Side-chain changes in an antibody designed against the toxin RelE

The binder, an antibody Fv, covered a mostly helical surface of the addiction module toxin RelE from Pseudomonadota, where a hydrophobic patch lay among acidic side chains. All structures and binding outcomes here were computed, not measured.

Target sequence: MMLPVVYRRRAQQDLVVAFDWFEEQRAQLGDEFLEAVQSTFRTIELYPEMFAVVHDEVRRAIVPRFPFAVFYLVEPRRTVVLRVLHTARNPALWPAARRRVR

Starting design: VH: EVQLVQSGAEVKKPGESLKISCKGSGYKFTKDAIGWVRQMPGKGLEWMGYINPKYLYIRYSEKFKVQVTISADKSISTAYLQWSSLKASDTAMYYCARLKRSKKGNVVLDVWGQGTLVTVSS VL: DIVMTQTPLSLSVTPGQPASISCRSSQSPVRKKRPATIHWYLQKPGQSPQLLIYEISNRFSGVPDRFSGSGSGTDFTLKISRVEAEDVGVYYCMQEYKGIMTFGQGTKVEIK

Folding the sequences together gives this model.
């Protein structure tokens, strides 16, 4: 059963910051990053419980080819992306599972 | 032939909501972002922000991020600009434009809509 | 943030004479791996803006060769070698940085 991905404003901002950083490294690298993230979102939609819970019902999916992870919740009708963070970030900064996307 | 066609002129009262549209044709709509530009009467061009319709992520200029909502429906190749409560100071011409990224990563506005005149008066 | 300043703000030109418009940015963007660049747009009376010159000096499709652009760093120039009646309108420079477009104030070009 496919559960559509929705994402919070904070996750949108995470994508913008990462995109800008990759574009500073090489033109069009930001596009490659967004394609990898989109591929990860599609996997989450098709297989919402594929990726392990890492904290408080929050699941973490690794973005292929990039050092980033998608942090998300599974809800009855959707999946909610909370953050998209660099994999080297301190785990204490990972999101908690107590808010809904409106 | 690449085109951006905007919805027609609007006359509104302060406090009313409004949603104007920008429909893309002649290209793959999800390939390029769509941005919005305000031109107040007799004034220059002001960037408002854009949406990437493939990923539905949005970037606002700081001035406009709490004043408007940018959205898109990729199934009908349409981007939107929306106010929850119009003010007289929202009276302006609003253009949509396609963001085209060059091989060097620079962004230009290569195709523009015809504009939507929004008049807000009591 | 970046401020784009155009000079002059208004220009009245005899047909067939040259015109020159300057654009200065308040600072060079932080992208050290890509040189600062600007783009030029023309808004003819009653029309939408249209892309004229991109990446300092490249003419967009259909733009006559009497239009040329130059500059580097924070200082850029648009030149029209021989102004024609169809060139009347407001010219804007624009710089993009991290998805934010900053336009100059515009330079109104009129025929004398």

H: and L: mark the binder's heavy and light chains, each numbered sequentially, and target residues have no prefix. At the start, H:Tyr57 rested against Val16 and Leu34, and H:Tyr55 against Leu34, Glu35 and Gln38. Salt bridges joined H:Lys54 to Glu35, H:Arg59 to Asp20, H:Arg101 to Glu23 and Asp31, and L:Lys98 to Glu24.

1. H:Tyr57Val, H:Arg59Lys and H:Arg101Ser versus the starting design gave a tie in predicted binding. In CDR-H2, valine touched Leu15 and Leu34, while lysine kept the Asp20 salt bridge and covered Val16. Serine in CDR-H3 gave up the bridges to Glu23 and Asp31, suggesting that they were dispensable or that their loss was offset. The starting design was retained.

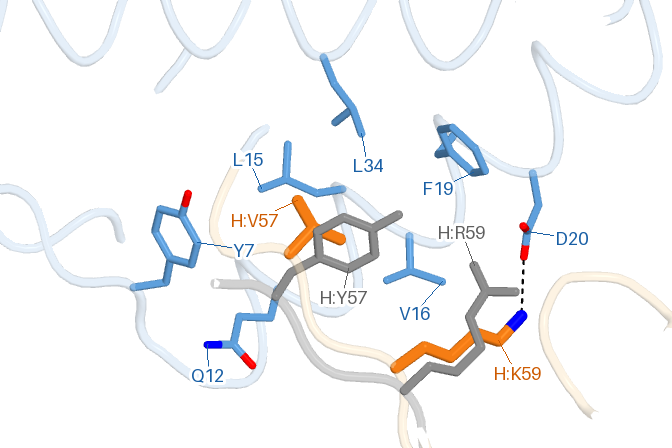
H:Tyr57Val and H:Arg59Lys near Leu15, Val16, Asp20 and Leu34, with old side chains gray, new ones orange and target residues blue. The close-ups each come from a single predicted structure, whose polar contacts are dashed; the discussion ignores those that don't recur across predictions.

2. With H:Tyr57Phe, L:Arg34Lys and L:Tyr97Arg, predicted binding became far better. Phenylalanine added Leu15 and Phe19 to the tyrosine's contacts, plausibly because a ring without a hydroxyl suited this nonpolar patch. The light-chain positions lost only glancing contacts with Glu23 and Glu24, while H:Tyr60 and H:Thr69 newly reached Arg9. No mutation could take sole credit, and all three were carried forward.

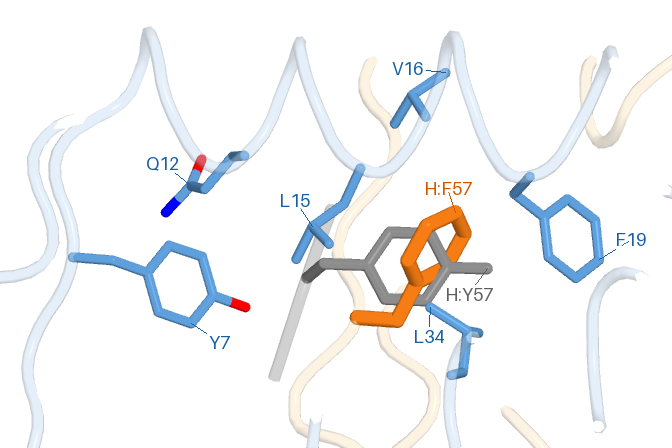
H:Tyr57Phe beside Leu15, Val16, Phe19 and Leu34.

3. The binder bearing H:Leu56Ile, H:Phe57Met and H:Arg59His was predicted to stick less well than the best design so far. Isoleucine preserved a backbone hydrogen bond to Tyr7, and methionine reached the same residues as phenylalanine. Histidine, shorter than arginine and mostly neutral, lay against Val16 without bridging to Asp20. The missing charge or methionine's flexibility may have been responsible.

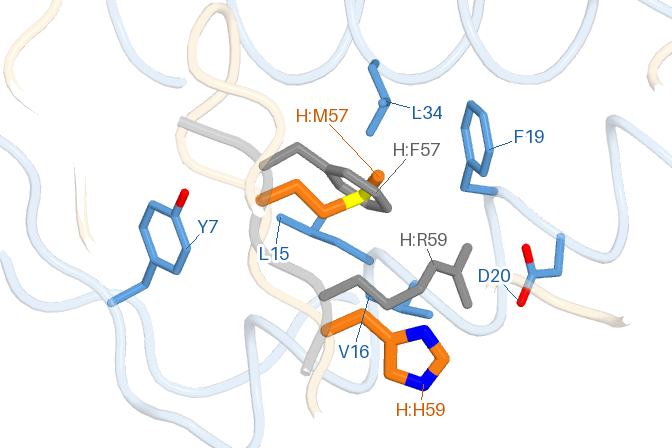
H:Phe57Met and H:Arg59His with Leu15, Val16, Phe19, Asp20 and Leu34.

4. H:Leu56Asp versus the best design so far gave the predicted advantage to the variant. Both residues made the same backbone hydrogen bond to Tyr7, so the contacts did not explain the gain. Because this CDR-H2 mutation was made alone, the gain could still be assigned to it, and it was kept.

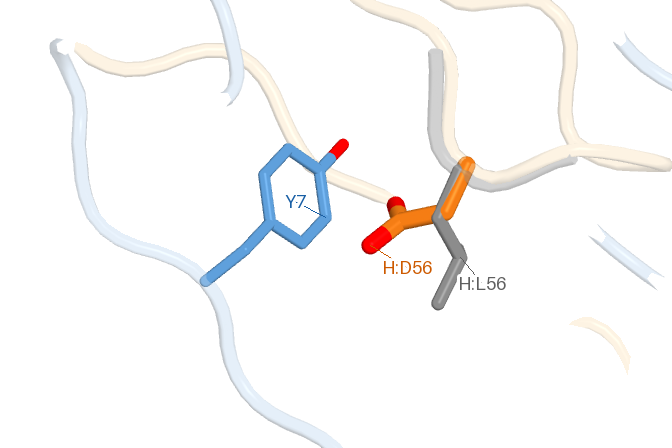
H:Leu56Asp next to Tyr7.

5. When it came to H:Arg59Leu, H:Lys103Tyr and H:Lys104Trp, modelled binding got far worse. The variant could not be placed reliably on RelE. Neither CDR-H3 lysine had held a steady contact, which pointed to leucine's inability to pair with Asp20, although the new bulky rings might also have disturbed their loop.

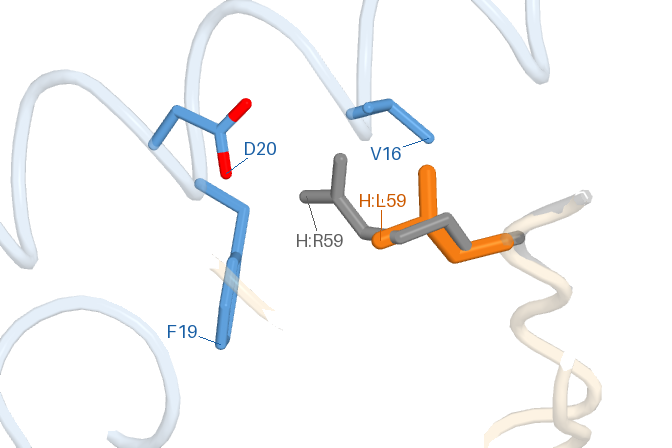
H:Arg59Leu laid onto the earlier design's pose, near Val16, Phe19 and Asp20.

6. The binder carrying H:Tyr55Trp, H:Ser102Phe and H:Lys104Arg was expected to hold RelE far more weakly than the best design so far. Tryptophan still met Leu34, Glu35 and Gln38, and the two CDR-H3 positions remained out of steady contact. However, the binder shifted, and H:Lys54 lost a backbone hydrogen bond to Gln38. The larger ring may have fitted only by displacing its neighbours.

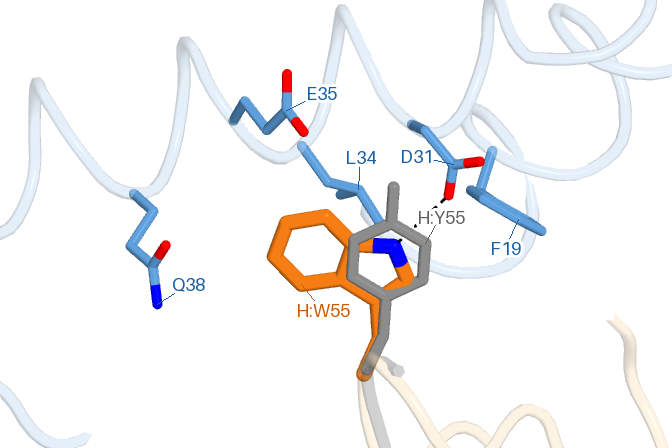
H:Tyr55Trp near Leu34, Glu35 and Gln38, with the old binder laid onto the new pose.

7. For H:Phe57Leu, H:Ile58Leu and H:Arg59Phe, the computed comparison strongly favored the best design so far. H:Leu57 no longer reached Val16 or Phe19, and H:Phe59 exchanged the Asp20 salt bridge for contact with Val16. Position H:58 only grazed Gln12 and Val16, as before. The binder also shifted, perhaps reflecting both the reduced packing and the lost charge pair.

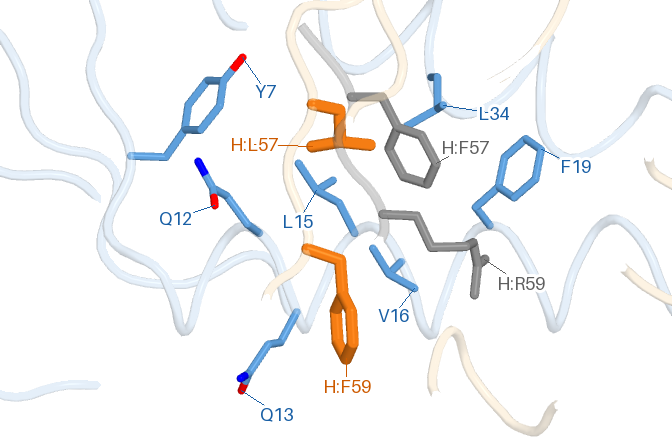
H:Phe57Leu and H:Arg59Phe among Leu15, Val16, Phe19 and Leu34.

8. With H:Tyr55Ser, H:Arg59Tyr and H:Arg101Phe, predicted binding fell sharply. No dependable model of the complex emerged. The step removed the ring that had covered Leu34, Glu35 and Gln38, along with the charges paired with Asp20 and Glu23, and any of these losses could have contributed.

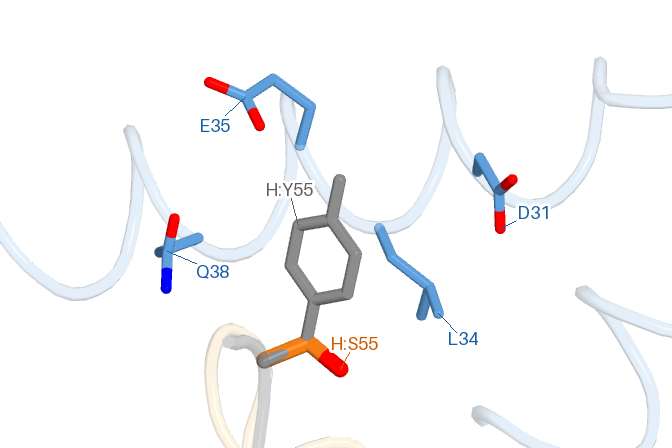
H:Tyr55Ser laid onto the earlier design's pose, beside Asp31, Leu34, Glu35 and Gln38.

9. The binder bearing H:Lys103Glu, L:Pro29Val and L:Arg97Lys was predicted to stick about as well as the best design so far. None of these loop positions touched RelE steadily before or after, which probably explained why even a charge reversal was tolerated. The mutations were not kept.

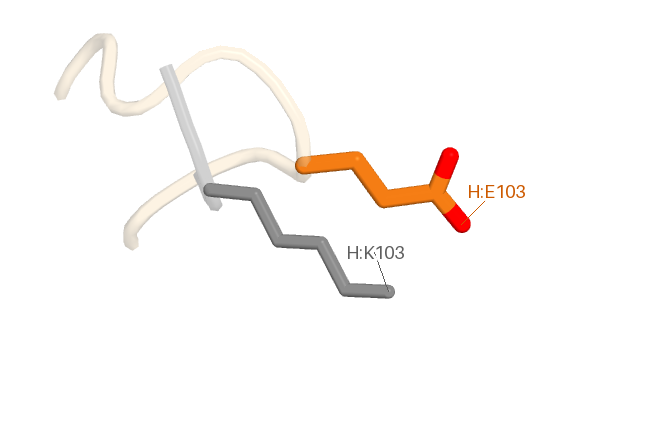
H:Lys103Glu with the old binder laid onto the new pose and no target residue near enough to draw.

10. H:Tyr55Phe, H:Asp56Met and H:Arg59Met versus the best design so far left the variant far behind in predicted binding. H:Phe55 kept its packing partners, but H:Met56 lost the hydrogen bond to Tyr7, and H:Met59 touched Gln12 instead of Asp20. As the binder moved, H:Phe57 left Phe19 and Leu34 for Tyr7. A new bridge from H:Arg101 to Asp20 apparently could not compensate.

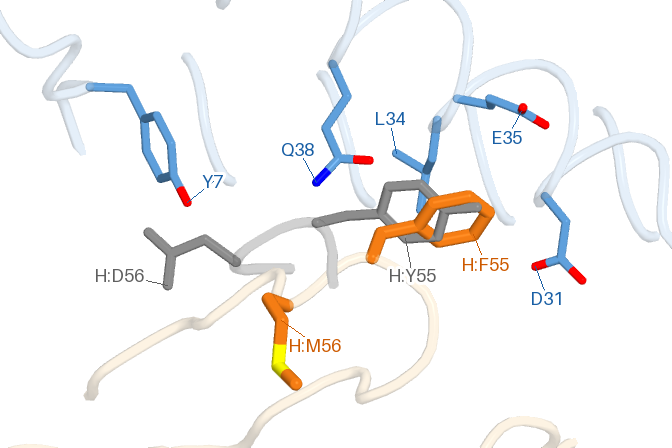
H:Tyr55Phe and H:Asp56Met with Tyr7, Asp31, Leu34, Glu35 and Gln38.

11. With H:Phe57Pro, H:Ile58Glu and H:Lys103Ser, computed binding became far worse. The binder's placement was uncertain, so only the old contacts offered clues. Proline likely covered little of the hydrophobic patch and strained the backbone, while glutamate introduced a charge at a position that had brushed Val16. H:Lys103 had made no lasting contact.

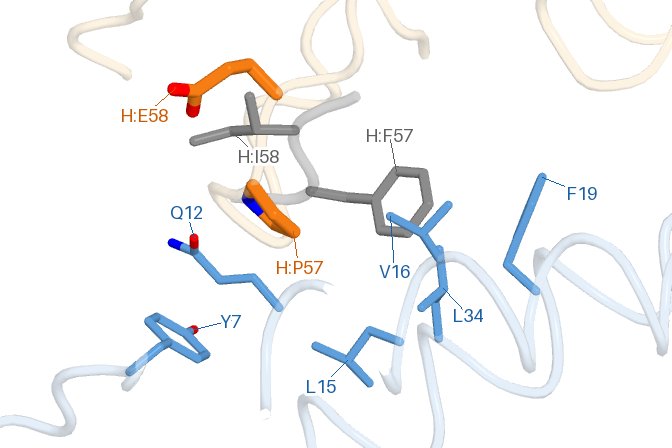
H:Phe57Pro and H:Ile58Glu near Gln12, Leu15, Val16, Phe19 and Leu34.

12. The binder carrying H:Phe57Val, H:Arg59Ala and L:Arg31Tyr was predicted to stick far less well than the best design so far. It had no reliable placement on the target. Valine had been tolerated in step 1, but there it replaced tyrosine, and a lysine still paired with Asp20. Here ring and charge disappeared together, a likely cause, although L:Arg31 had also touched Glu24.

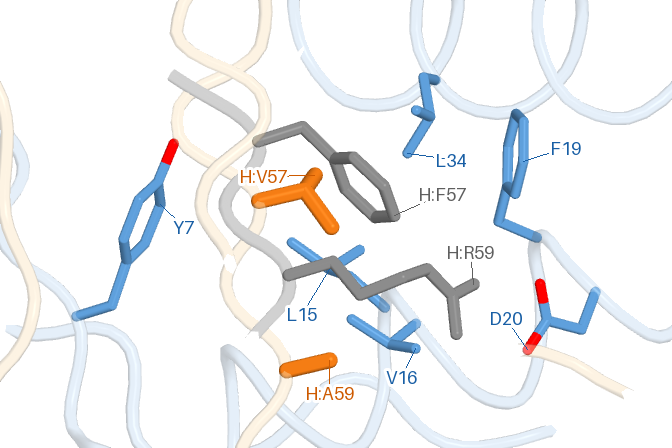
H:Phe57Val and H:Arg59Ala beside Leu15, Val16, Phe19, Asp20 and Leu34.

13. H:Asp56Val, H:Arg101Lys and H:Gly105Tyr versus the best design so far produced a predicted tie. Valine kept the backbone bond to Tyr7, lysine bridged to Asp31 in place of Glu23, and tyrosine gained contact with Gln28. Small gains and losses may have cancelled, and the variant was set aside.

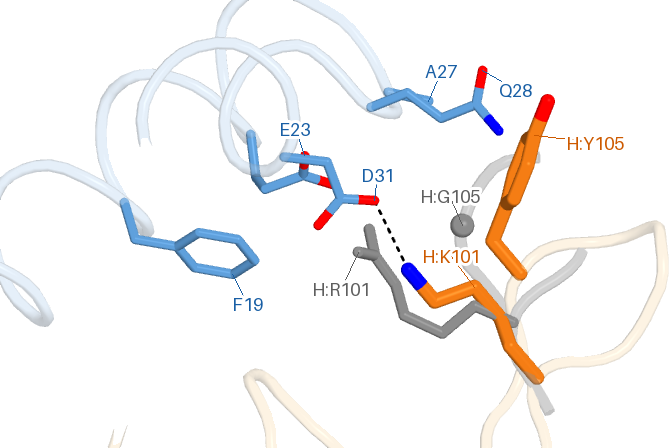
H:Arg101Lys and H:Gly105Tyr near Glu23, Gln28 and Asp31.

14. When it came to H:Phe57Ile, H:Arg101Asp and L:Lys33Arg, expected binding dropped steeply. The complex could not be modelled with confidence. Aspartate may have been repelled by Glu23 and Asp31, unlike the neutral serine of step 1, and branched isoleucine may have fitted the patch poorly. L:Lys33 had lacked a steady partner.

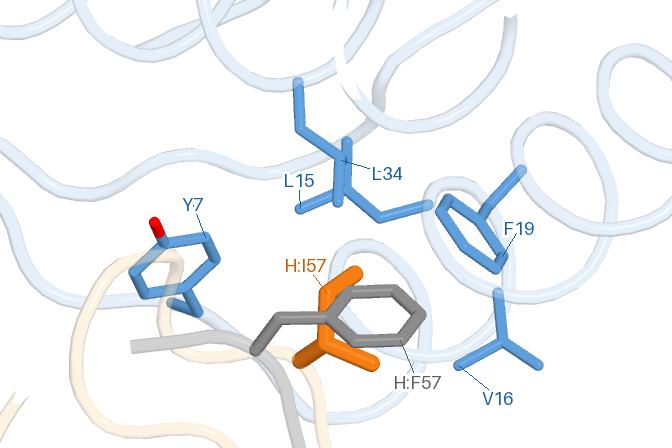
H:Phe57Ile with Tyr7, Leu15, Val16, Phe19 and Leu34.

15. The binder bearing L:Arg31Glu, L:Lys34Arg and L:Lys98Ile was predicted to stick better than the best design so far. Where lysine had only grazed Glu23, the restored L:Arg34 in CDR-L1 formed a salt bridge with it, made backbone hydrogen bonds with Glu23 and Glu24, and lay against Arg26 and Ala27. L:Ile98 kept the contact with Asp20 and added Glu23. Position L:31 released Glu24, which L:Lys33 now engaged. Since L:Arg34 had made little contact at the start, its new role probably depended on the surrounding changes. All three mutations were kept.

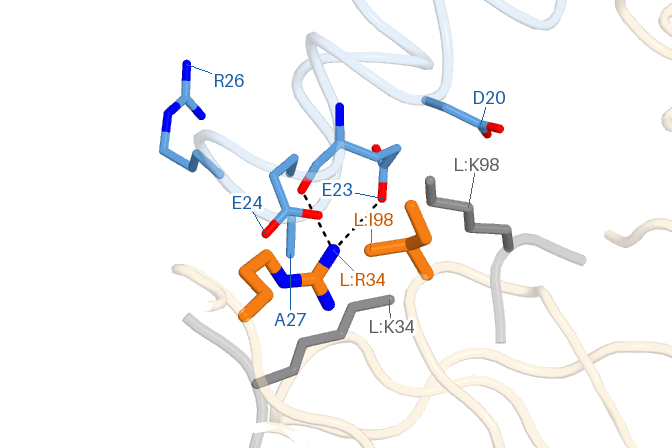
L:Lys34Arg and L:Lys98Ile with Asp20, Glu23, Glu24, Arg26 and Ala27.

Step 15 gave the best design overall: VH: EVQLVQSGAEVKKPGESLKISCKGSGYKFTKDAIGWVRQMPGKGLEWMGYINPKYDFIRYSEKFKVQVTISADKSISTAYLQWSSLKASDTAMYYCARLKRSKKGNVVLDVWGQGTLVTVSS VL: DIVMTQTPLSLSVTPGQPASISCRSSQSPVEKKRPATIHWYLQKPGQSPQLLIYEISNRFSGVPDRFSGSGSGTDFTLKISRVEAEDVGVYYCMQERIGIMTFGQGTKVEIK

It differed from the start by H:Leu56Asp, H:Tyr57Phe, L:Arg31Glu, L:Tyr97Arg and L:Lys98Ile. Its predicted binding was far better, and its interface was modelled with confidence.

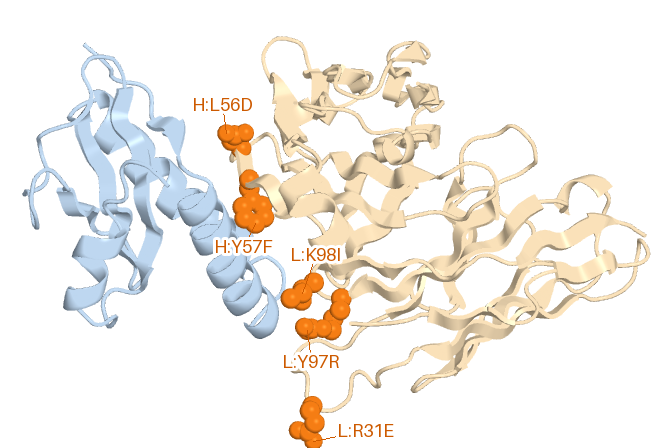
The final complex, with RelE pale blue, the binder pale orange and side chains that differ from the start as orange spheres.

Against this surface, the predictions favored an aromatic centre bordered by positive charges. The centre comprised H:Phe57 on Leu15, Val16, Phe19 and Leu34, with H:Tyr55 on Leu34, Glu35 and Gln38. Between them, aspartate was preferred to leucine at H:56. At the border, H:Arg59 paired with Asp20, H:Lys54 with Glu35, L:Arg34 with Glu23, L:Arg97 with Glu24, and the more tolerant H:Arg101 with Glu23 and Asp31, while L:Ile98 supplied packing.

Every variant without arginine or lysine at H:59 ranked lower, as did every one that replaced H:Phe57 or H:Tyr55 or put an acid at H:101. Those mutations always came with others, so their separate costs remained uncertain, but the predictions favored keeping both rings and facing RelE's acidic residues with basic side chains.